# Mutating a nanobody against Mediator subunit 31

The target is Mediator of RNA polymerase II transcription subunit 31 from *Eremothecium gossypii*.

Target sequence: MSAKSSEPPFEPSSEGEQLPSRFEVELEFVQSLANIPYVTFLLTQHQIWQDPRFKAYLKYLEYWCEPPYTQFIVYPNCLFVLKLLNSFLDKAVENEDGILEGAEDLPKVIQMQGGEWMNQMVERWRG

Starting nanobody, numbered sequentially like the target: AVQLQASGGGFVQPGGSLRLSCAASGFTLSTYSMGWFRQAPGKEREFVSAISRSGGSTYYADSVKGRFTISRDNSKNTVYLQMNSLRAEDTATYYCARIVLYRDSDGGIGPFSAVWGQGTQVTVSS

Co-folded model of the target and the binder:
Amino acid sequence: MSAKSSEPPFEPSSEGEQLPSRFEVELEFVQSLANIPYVTFLLTQHQIWQDPRFKAYLKYLEYWCEPPYTQFIVYPNCLFVLKLLNSFLDKAVENEDGILEGAEDLPKVIQMQGGEWMNQMVERWRG
Amino acid sequence: AVQLQASGGGFVQPGGSLRLSCAASGFTLSTYSMGWFRQAPGKEREFVSAISRSGGSTYYADSVKGRFTISRDNSKNTVYLQMNSLRAEDTATYYCARIVLYRDSDGGIGPFSAVWGQGTQVTVSS
């Protein structure tokens, strides 16, 4: 992610544009965090964790947690997951044997929420 | 594409032994922790065993401790589960998984499963 990620986009794009706007791309991505298999995959990829650009991008996406951006969120669990991931990326370290430390209860929370989140993704949800 | 294929299941009498293998492709086994899980009909999938990335730490569910042994051969990209003193309660489909081991807030070690393989059936009956 580039320097343009420092400011949130303000204007949602309309239907029918040839290329998706930054607003549309970021909205689609932030909501993908409600997909538990995808988040689980991300948590197992060491090279993603080590990329400071990815860390910065997730932190930048927290603007979806504030008005007026929150009103566009269809899967509100994605915002909960976003905050958990950012907390994890700030704290977690891997020891020599590959065991995650400092992650506290993130994996437990994700596992406990998985069934509930799958139901919410099938049913439309407005937070 | 990441693939995990468990094999070595079969029919065995109580007290017998089986050795399961999990062949990994699409990733380097030595960079990941690995685990075995099982699911009996009508029950939730449950943890059986895990082995750390280095192989220096192994973990077992209480129900299998002392009877099952997990091991890995990174040169063959393969994980094994040696199952001894098998019981009827061990009847299940066994799955290997690429996992993350984490230390929770209580200091315990738990597995977090991300990628599941095809299972192999183990049936223990007289």
């Amino acid at each position: 992610m580039s320097a343009k990620s420092s400011e949130p986009p303000f204007e949602p794009s309309s239907e029918g544009e040839q290329l998706p706007s930054r607003f549309e791309v970021e909205l689609e991505f932030v909501q993908s965090l409600a997909n538990i298999p995808y988040v689980t995959f991300l948590l197992t990829q060491h090279q993603i964790w080590q990329d400071p650009r990815f860390k910065a991008y997730l932190k930048y996406l927290e603007y979806w947690c504030e008005p007026p951006y929150t009103q566009f969120i269809v899967y509100p669990n994605c915002l909960f997951v976003l905050k958990l991931l950012n907390s994890f990326l700030d704290k977690a370290v891997e020891n020599e044997d590959g065991i995650l430390e400092g992650a506290e209860d993130l994996p437990k929370v994700i596992q406990m929420q998985g069934g509930e989140w799958m139901n919410q993704m099938v049913e439309r949800w407005r937070g | 594409a990441v693939q995990l294929q468990a094999s070595g299941g079969g029919f065995v009498q109580p007290g017998g032994s089986l050795r399961l293998s999990c062949a990994a492709s699409g990733f380097t086994l030595s960079t990941y922790s690995m685990g075995w899980f099982r699911q009996a009909p009508g029950k939730e999938r449950e943890f059986v065993s895990a082995i750390s990335r280095s192989g220096g730490s192994t973990y077992y569910a209480d129900s299998v401790k002392g009877r099952f042994t997990i091991s890995r051969d990174n040169s063959k990209n393969t994980v094994y589960l040696q199952m001894n003193s098998l019981r009827a309660e061990d009847t299940a489909t066994y799955y290997c998984a690429r996992i993350v081991l984490y230390r929770d807030s209580d200091g315990g070690i738990g597995p977090f499963s991300a990628v599941w393989g095809q299972g192999t059936q183990v049936t223990v009956s007289s």

All structures and binding effects described here are computer predictions, not measurements.

## 1. What does Ile99Pro do to CDR3?

The nanobody's Ile99 lies early in CDR3, its third binding loop, and makes no consistent contact with the target. With proline there, predicted affinity falls sharply, so the starting design remains the baseline, the design on which the next mutant is built.

The mutant cannot be placed reliably on the target. Proline restricts the backbone and lacks an amide hydrogen, so it may distort the adjoining stretch of CDR3, which does touch the target.

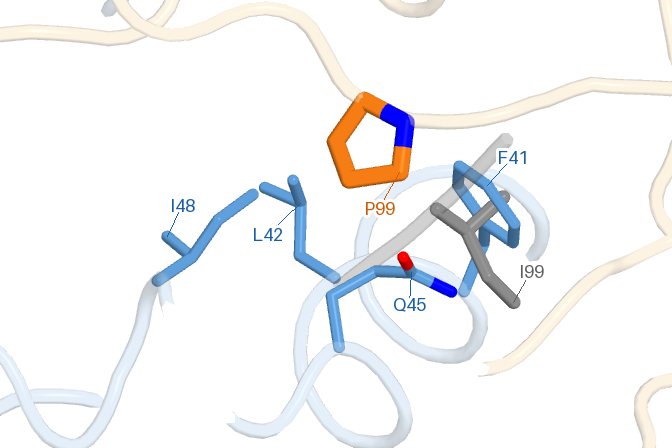
Ile99Pro near target Phe41, Leu42, Gln45 and Ile48, with the old binder overlaid on the new pose, the old side chain gray, the new one orange and target residues blue. Each close-up shows one of several predicted models, with close polar atoms joined by dashes; only those that persist from model to model count as bonds in the text.

## 2. How does Pro111Ala fare?

Further along CDR3, Pro111 grazes the target's Gln111. Alanine is predicted to be advantageous, and this mutant becomes the baseline.

Ala111 only brushes target Asn119 and Gln120, but binder Arg103 now rests against target Glu101, and binder Phe112 against target Thr44. Removing the rigid proline may let the loop settle more comfortably.

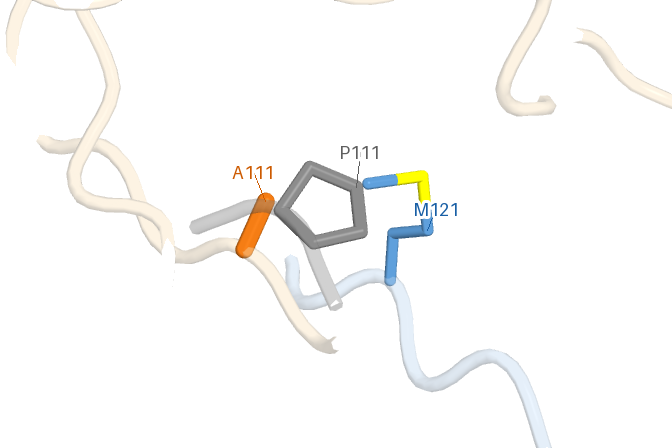
Pro111Ala beside target Met121.

## 3. What comes of Gly108Ile/Val115Phe?

In CDR3, Gly108 skims target residues Glu123 to Trp125, while Val115 leans on target Phe41. Enlarging both is expected to reduce affinity, and neither change is kept.

Phe115 reaches target Phe41 and Gln45, while Ile108 makes only glancing contacts. The nanobody shifts, and its Ser105 loses a hydrogen bond to target Asp105. The extra bulk or the loss of glycine's flexibility could be responsible.

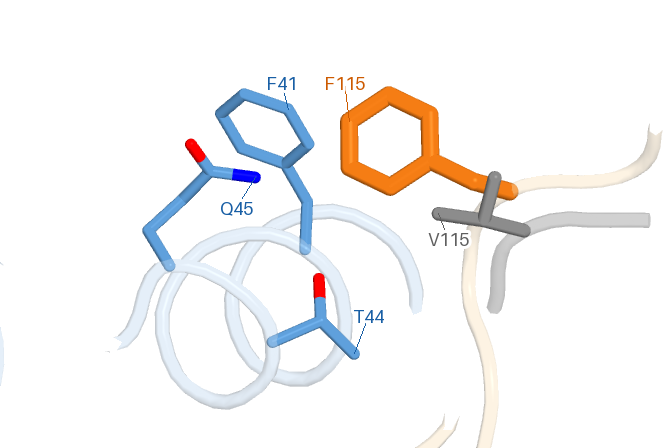
Val115Phe with target Phe41, Thr44 and Gln45.

## 4. Does Ala111Gln make a difference?

The binder's Ala111 sits at the fringe of target Asn119 and Gln120. Predicted affinity rises with glutamine, which is carried forward.

Gln111 finds no lasting partner, although binder Leu101 gains contact with target Ile99. A polar side chain may suit this apparently exposed spot, but the contacts do not clearly explain the gain.

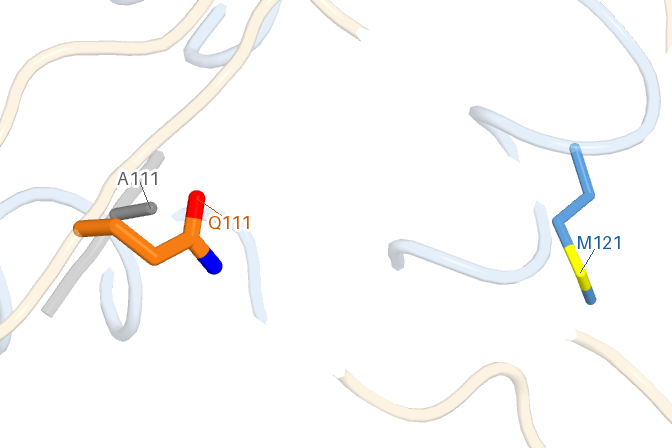
Ala111Gln beside target Met121.

## 5. What happens with Gly107Asp/Ser113Tyr?

Gly107 in CDR3 has no regular target partner, and Ser113 lightly touches target Thr40. The pair is predicted to destabilize the complex severely, so the baseline stands.

No dependable binding arrangement emerges. Aspartate might disrupt a turn that needs glycine, or tyrosine might crowd the target helix, but the two effects cannot be separated.

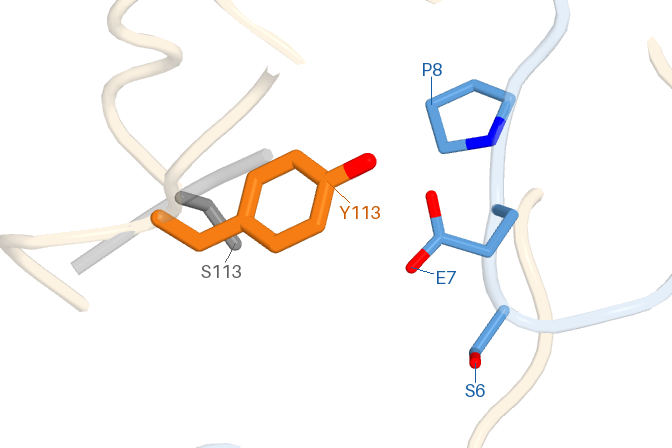
Ser113Tyr, with the old binder overlaid on the new pose, near target Ser6, Glu7 and Pro8.

## 6. How does the complex respond to Gly56Met/Arg98Phe?

Gly56 in CDR2 borders target Asp97, and Arg98 at the base of CDR3 grazes target Thr44 and Gln45. The mutations are predicted to be tolerated, with no real gain, and are not adopted.

Met56 stays marginal, while Phe98 lies against target Thr44. Binder Tyr32 gains hydrogen bonds to target Gln45 and Gln47, but binder Leu101, Tyr102 and Phe112 each lose some packing. These changes plausibly cancel.

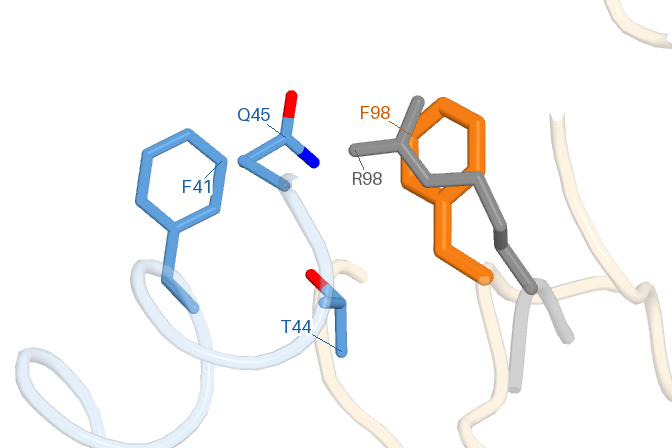
Arg98Phe with target Phe41, Thr44 and Gln45.

## 7. What is the effect of Ile109Ser?

The binder's Ile109, in CDR3, makes light contact with target Ile99. Serine brings a steep fall in predicted affinity, so isoleucine stays.

Ser109 forms a backbone hydrogen bond with target Trp125, but the nanobody moves and CDR2 loses contacts with target Asp97 and Gly98. Isoleucine's hydrophobic bulk may support the loop more than its light touch suggests.

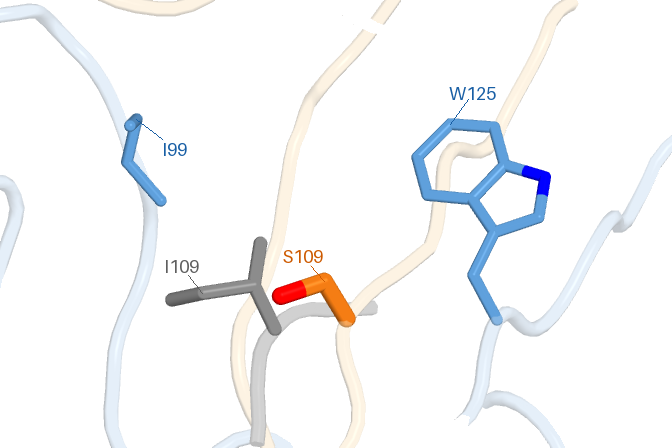
Ile109Ser with target Ile99 and Trp125.

## 8. What does Tyr32His change in CDR1?

Binder Tyr32 rests against target His46. Histidine is predicted to be damaging here and is set aside.

His32 hydrogen-bonds to the backbone of target Thr44, and the nanobody's framework picks up contacts with target Gln120. These apparently do not replace the packing offered by tyrosine's larger ring.

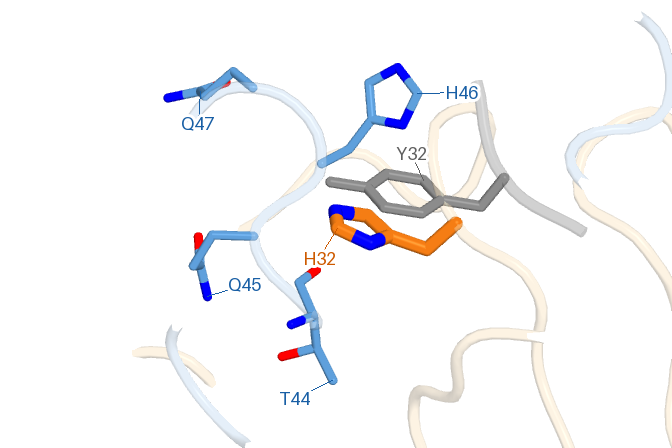
Tyr32His with target Thr44, Gln45, His46 and Gln47.

## 9. Where does Arg103Glu/Ser105Glu lead?

In CDR3, Arg103 forms a salt bridge with target Glu101 and pairs its backbone with target Leu100. Ser105 touches target Glu104 and hydrogen-bonds to target Asp105. The two glutamates are expected to reduce affinity greatly, leaving the baseline unchanged.

The mutant's position on the target is too uncertain to interpret. Charge repulsion is a likely cause, since both mutations put acids where the baseline faces acidic residues.

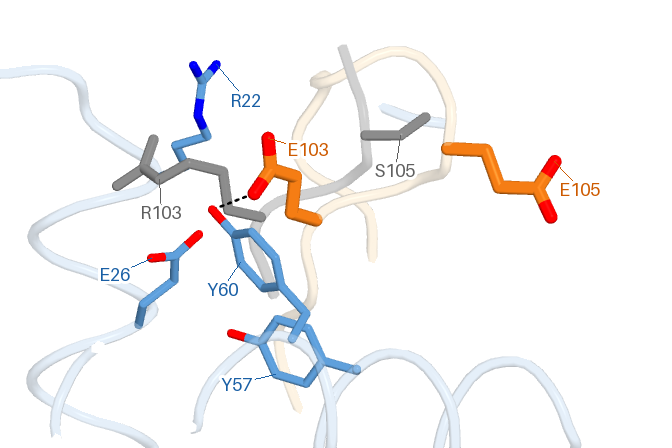
Arg103Glu/Ser105Glu, with the old binder overlaid on the new pose, near target Arg22, Glu26, Tyr57 and Tyr60.

## 10. What about Gly56Asn/Ala114Ser?

Gly56 of CDR2 skirts target Asp97, and Ala114 of CDR3 nestles against target Thr40 and Phe41. Predicted affinity falls, and the mutant is dropped.

Asn56 remains peripheral. Ser114 keeps alanine's contacts and adds a hydrogen bond to target Thr44, while binder Tyr102 loses contact with target Leu100. The new bond may not repay the cost of stripping water from a hydroxyl, though the asparagine could equally be at fault.

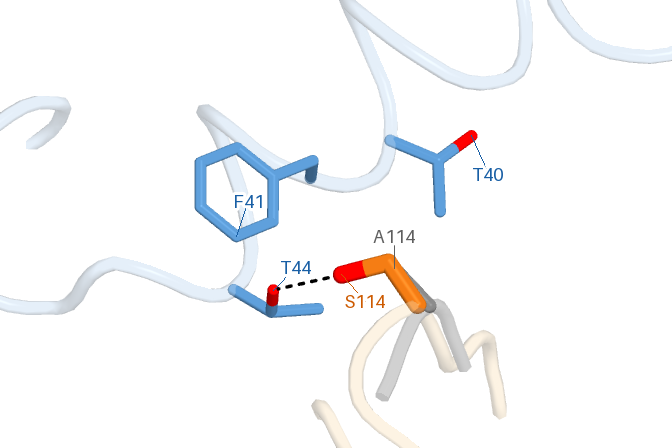
Ala114Ser with target Thr40, Phe41 and Thr44.

## 11. How does Asp104Arg/Ser105Arg compare?

In the baseline's CDR3, Asp104 lies near the similarly charged target Asp105. Binder Ser105 hydrogen-bonds to that aspartate and touches target Glu104. The two arginines are expected to enhance affinity slightly, and both join the baseline.

Arg104 only brushes target Glu104 and Asp105, and Arg105 retains a backbone hydrogen bond to the latter. With no new salt bridge, the benefit probably reflects a better overall charge match, although neither mutation can be credited alone.

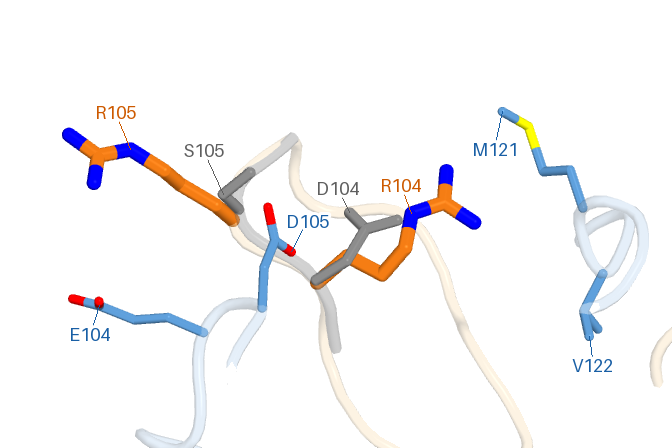
Asp104Arg/Ser105Arg, with the old binder overlaid on the new pose, near target Glu104, Asp105, Met121 and Val122.

## 12. What follows from Gly55Lys/Val115Ser?

Gly55 in CDR2 just reaches target Asp97, while Val115 in CDR3 sits against target Phe41. Predicted affinity is essentially unchanged, and the baseline is retained.

Lys55 forms a salt bridge with target Glu96 and a backbone hydrogen bond to target Asp97, but Ser115 lets go of the target's Phe41. An electrostatic gain may be offsetting a hydrophobic loss.

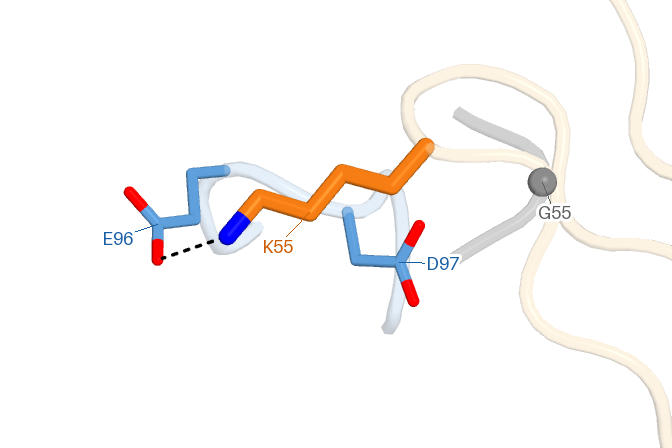
Gly55Lys with target Glu96 and Asp97.

## 13. What does Ser52Tyr do to CDR2?

Binder Ser52 hydrogen-bonds to target Asp97. Tyrosine is predicted to destabilize the complex, so serine remains.

Tyr52 spreads across target Glu96, Asp97 and Gly98 and hydrogen-bonds to the backbone there. However, binder Ser54 loses its hold on target Asp97, and binder Arg53 its contact with target Gly98. The large ring probably disturbs a close-fitting cluster of small hydrogen-bond donors.

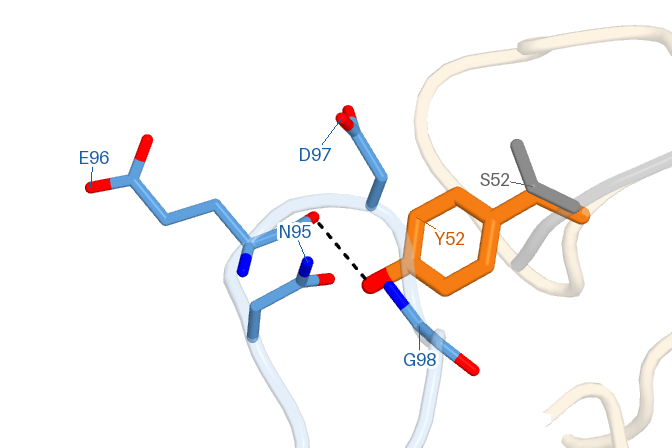
Ser52Tyr with target Asn95, Glu96, Asp97 and Gly98.

## 14. How does Gln111Leu/Ser113Tyr play out?

In CDR3, Gln111 has no persistent target contact, and Ser113 skims target Thr40 and Thr44. This combination is predicted to be damaging and is not kept.

Leu111 meets target Met121 and Trp125, while Tyr113 contacts target Thr44 and Trp117 and hydrogen-bonds to target His46. The nanobody shifts, however, and its Val100 parts from target Thr44 and Leu100. The new contacts seem to come at the expense of central ones.

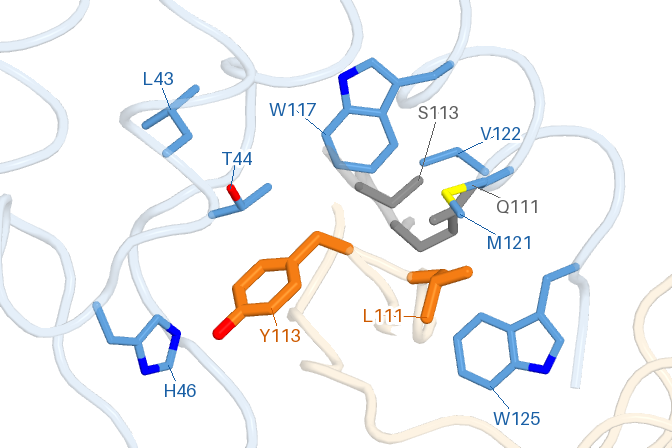
Gln111Leu/Ser113Tyr with target residues including Thr44, His46, Trp117, Met121 and Trp125.

## What does this target want from a binder?

The best design is the mutant from trial 11, which carries Asp104Arg/Ser105Arg/Pro111Gln relative to the start. Its predicted affinity is far higher than the starting nanobody's, though its modelled interface is only moderately certain.

Final sequence: AVQLQASGGGFVQPGGSLRLSCAASGFTLSTYSMGWFRQAPGKEREFVSAISRSGGSTYYADSVKGRFTISRDNSKNTVYLQMNSLRAEDTATYYCARIVLYRRRDGGIGQFSAVWGQGTQVTVSS

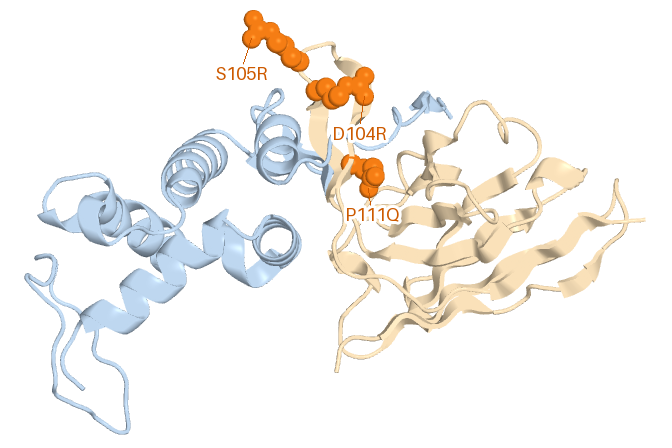
The final complex, with the target pale blue, the binder pale orange and the mutated side chains Arg104, Arg105 and Gln111 as orange spheres.

In CDR2, the predictions favor small hydrogen-bond donors: Ser52, Ser54 and Ser57 surround target Asp97, while binder Arg53 pairs with target Glu94. In CDR3, Leu101 and Arg103 bond to the backbone of target Leu100, and positive charge across binder positions 103 to 105 appears to suit target Glu101, Glu104 and Asp105.

Hydrophobic and aromatic side chains supply most of the rest. Binder Val100, Tyr102 and Phe112 cover a patch formed by target Leu43, Thr44, Leu100 and Pro107, and binder Leu101 and Ile109 meet target Ile99. The compact binder residues Ala114 and Val115 fit against target Phe41, and binder Tyr32 against target His46. At binder position 111, glutamine is favored over alanine and proline despite having no steady partner.

The predictions argue against proline at binder position 99, serine at 109, histidine at 32, tyrosine at 52 and paired acids at 103 and 105. Tyrosine at 113 is suspect too, though it never appears alone. Above all, they favor preserving the central CDR2 and CDR3 contacts over adding new ones that pull the nanobody out of position.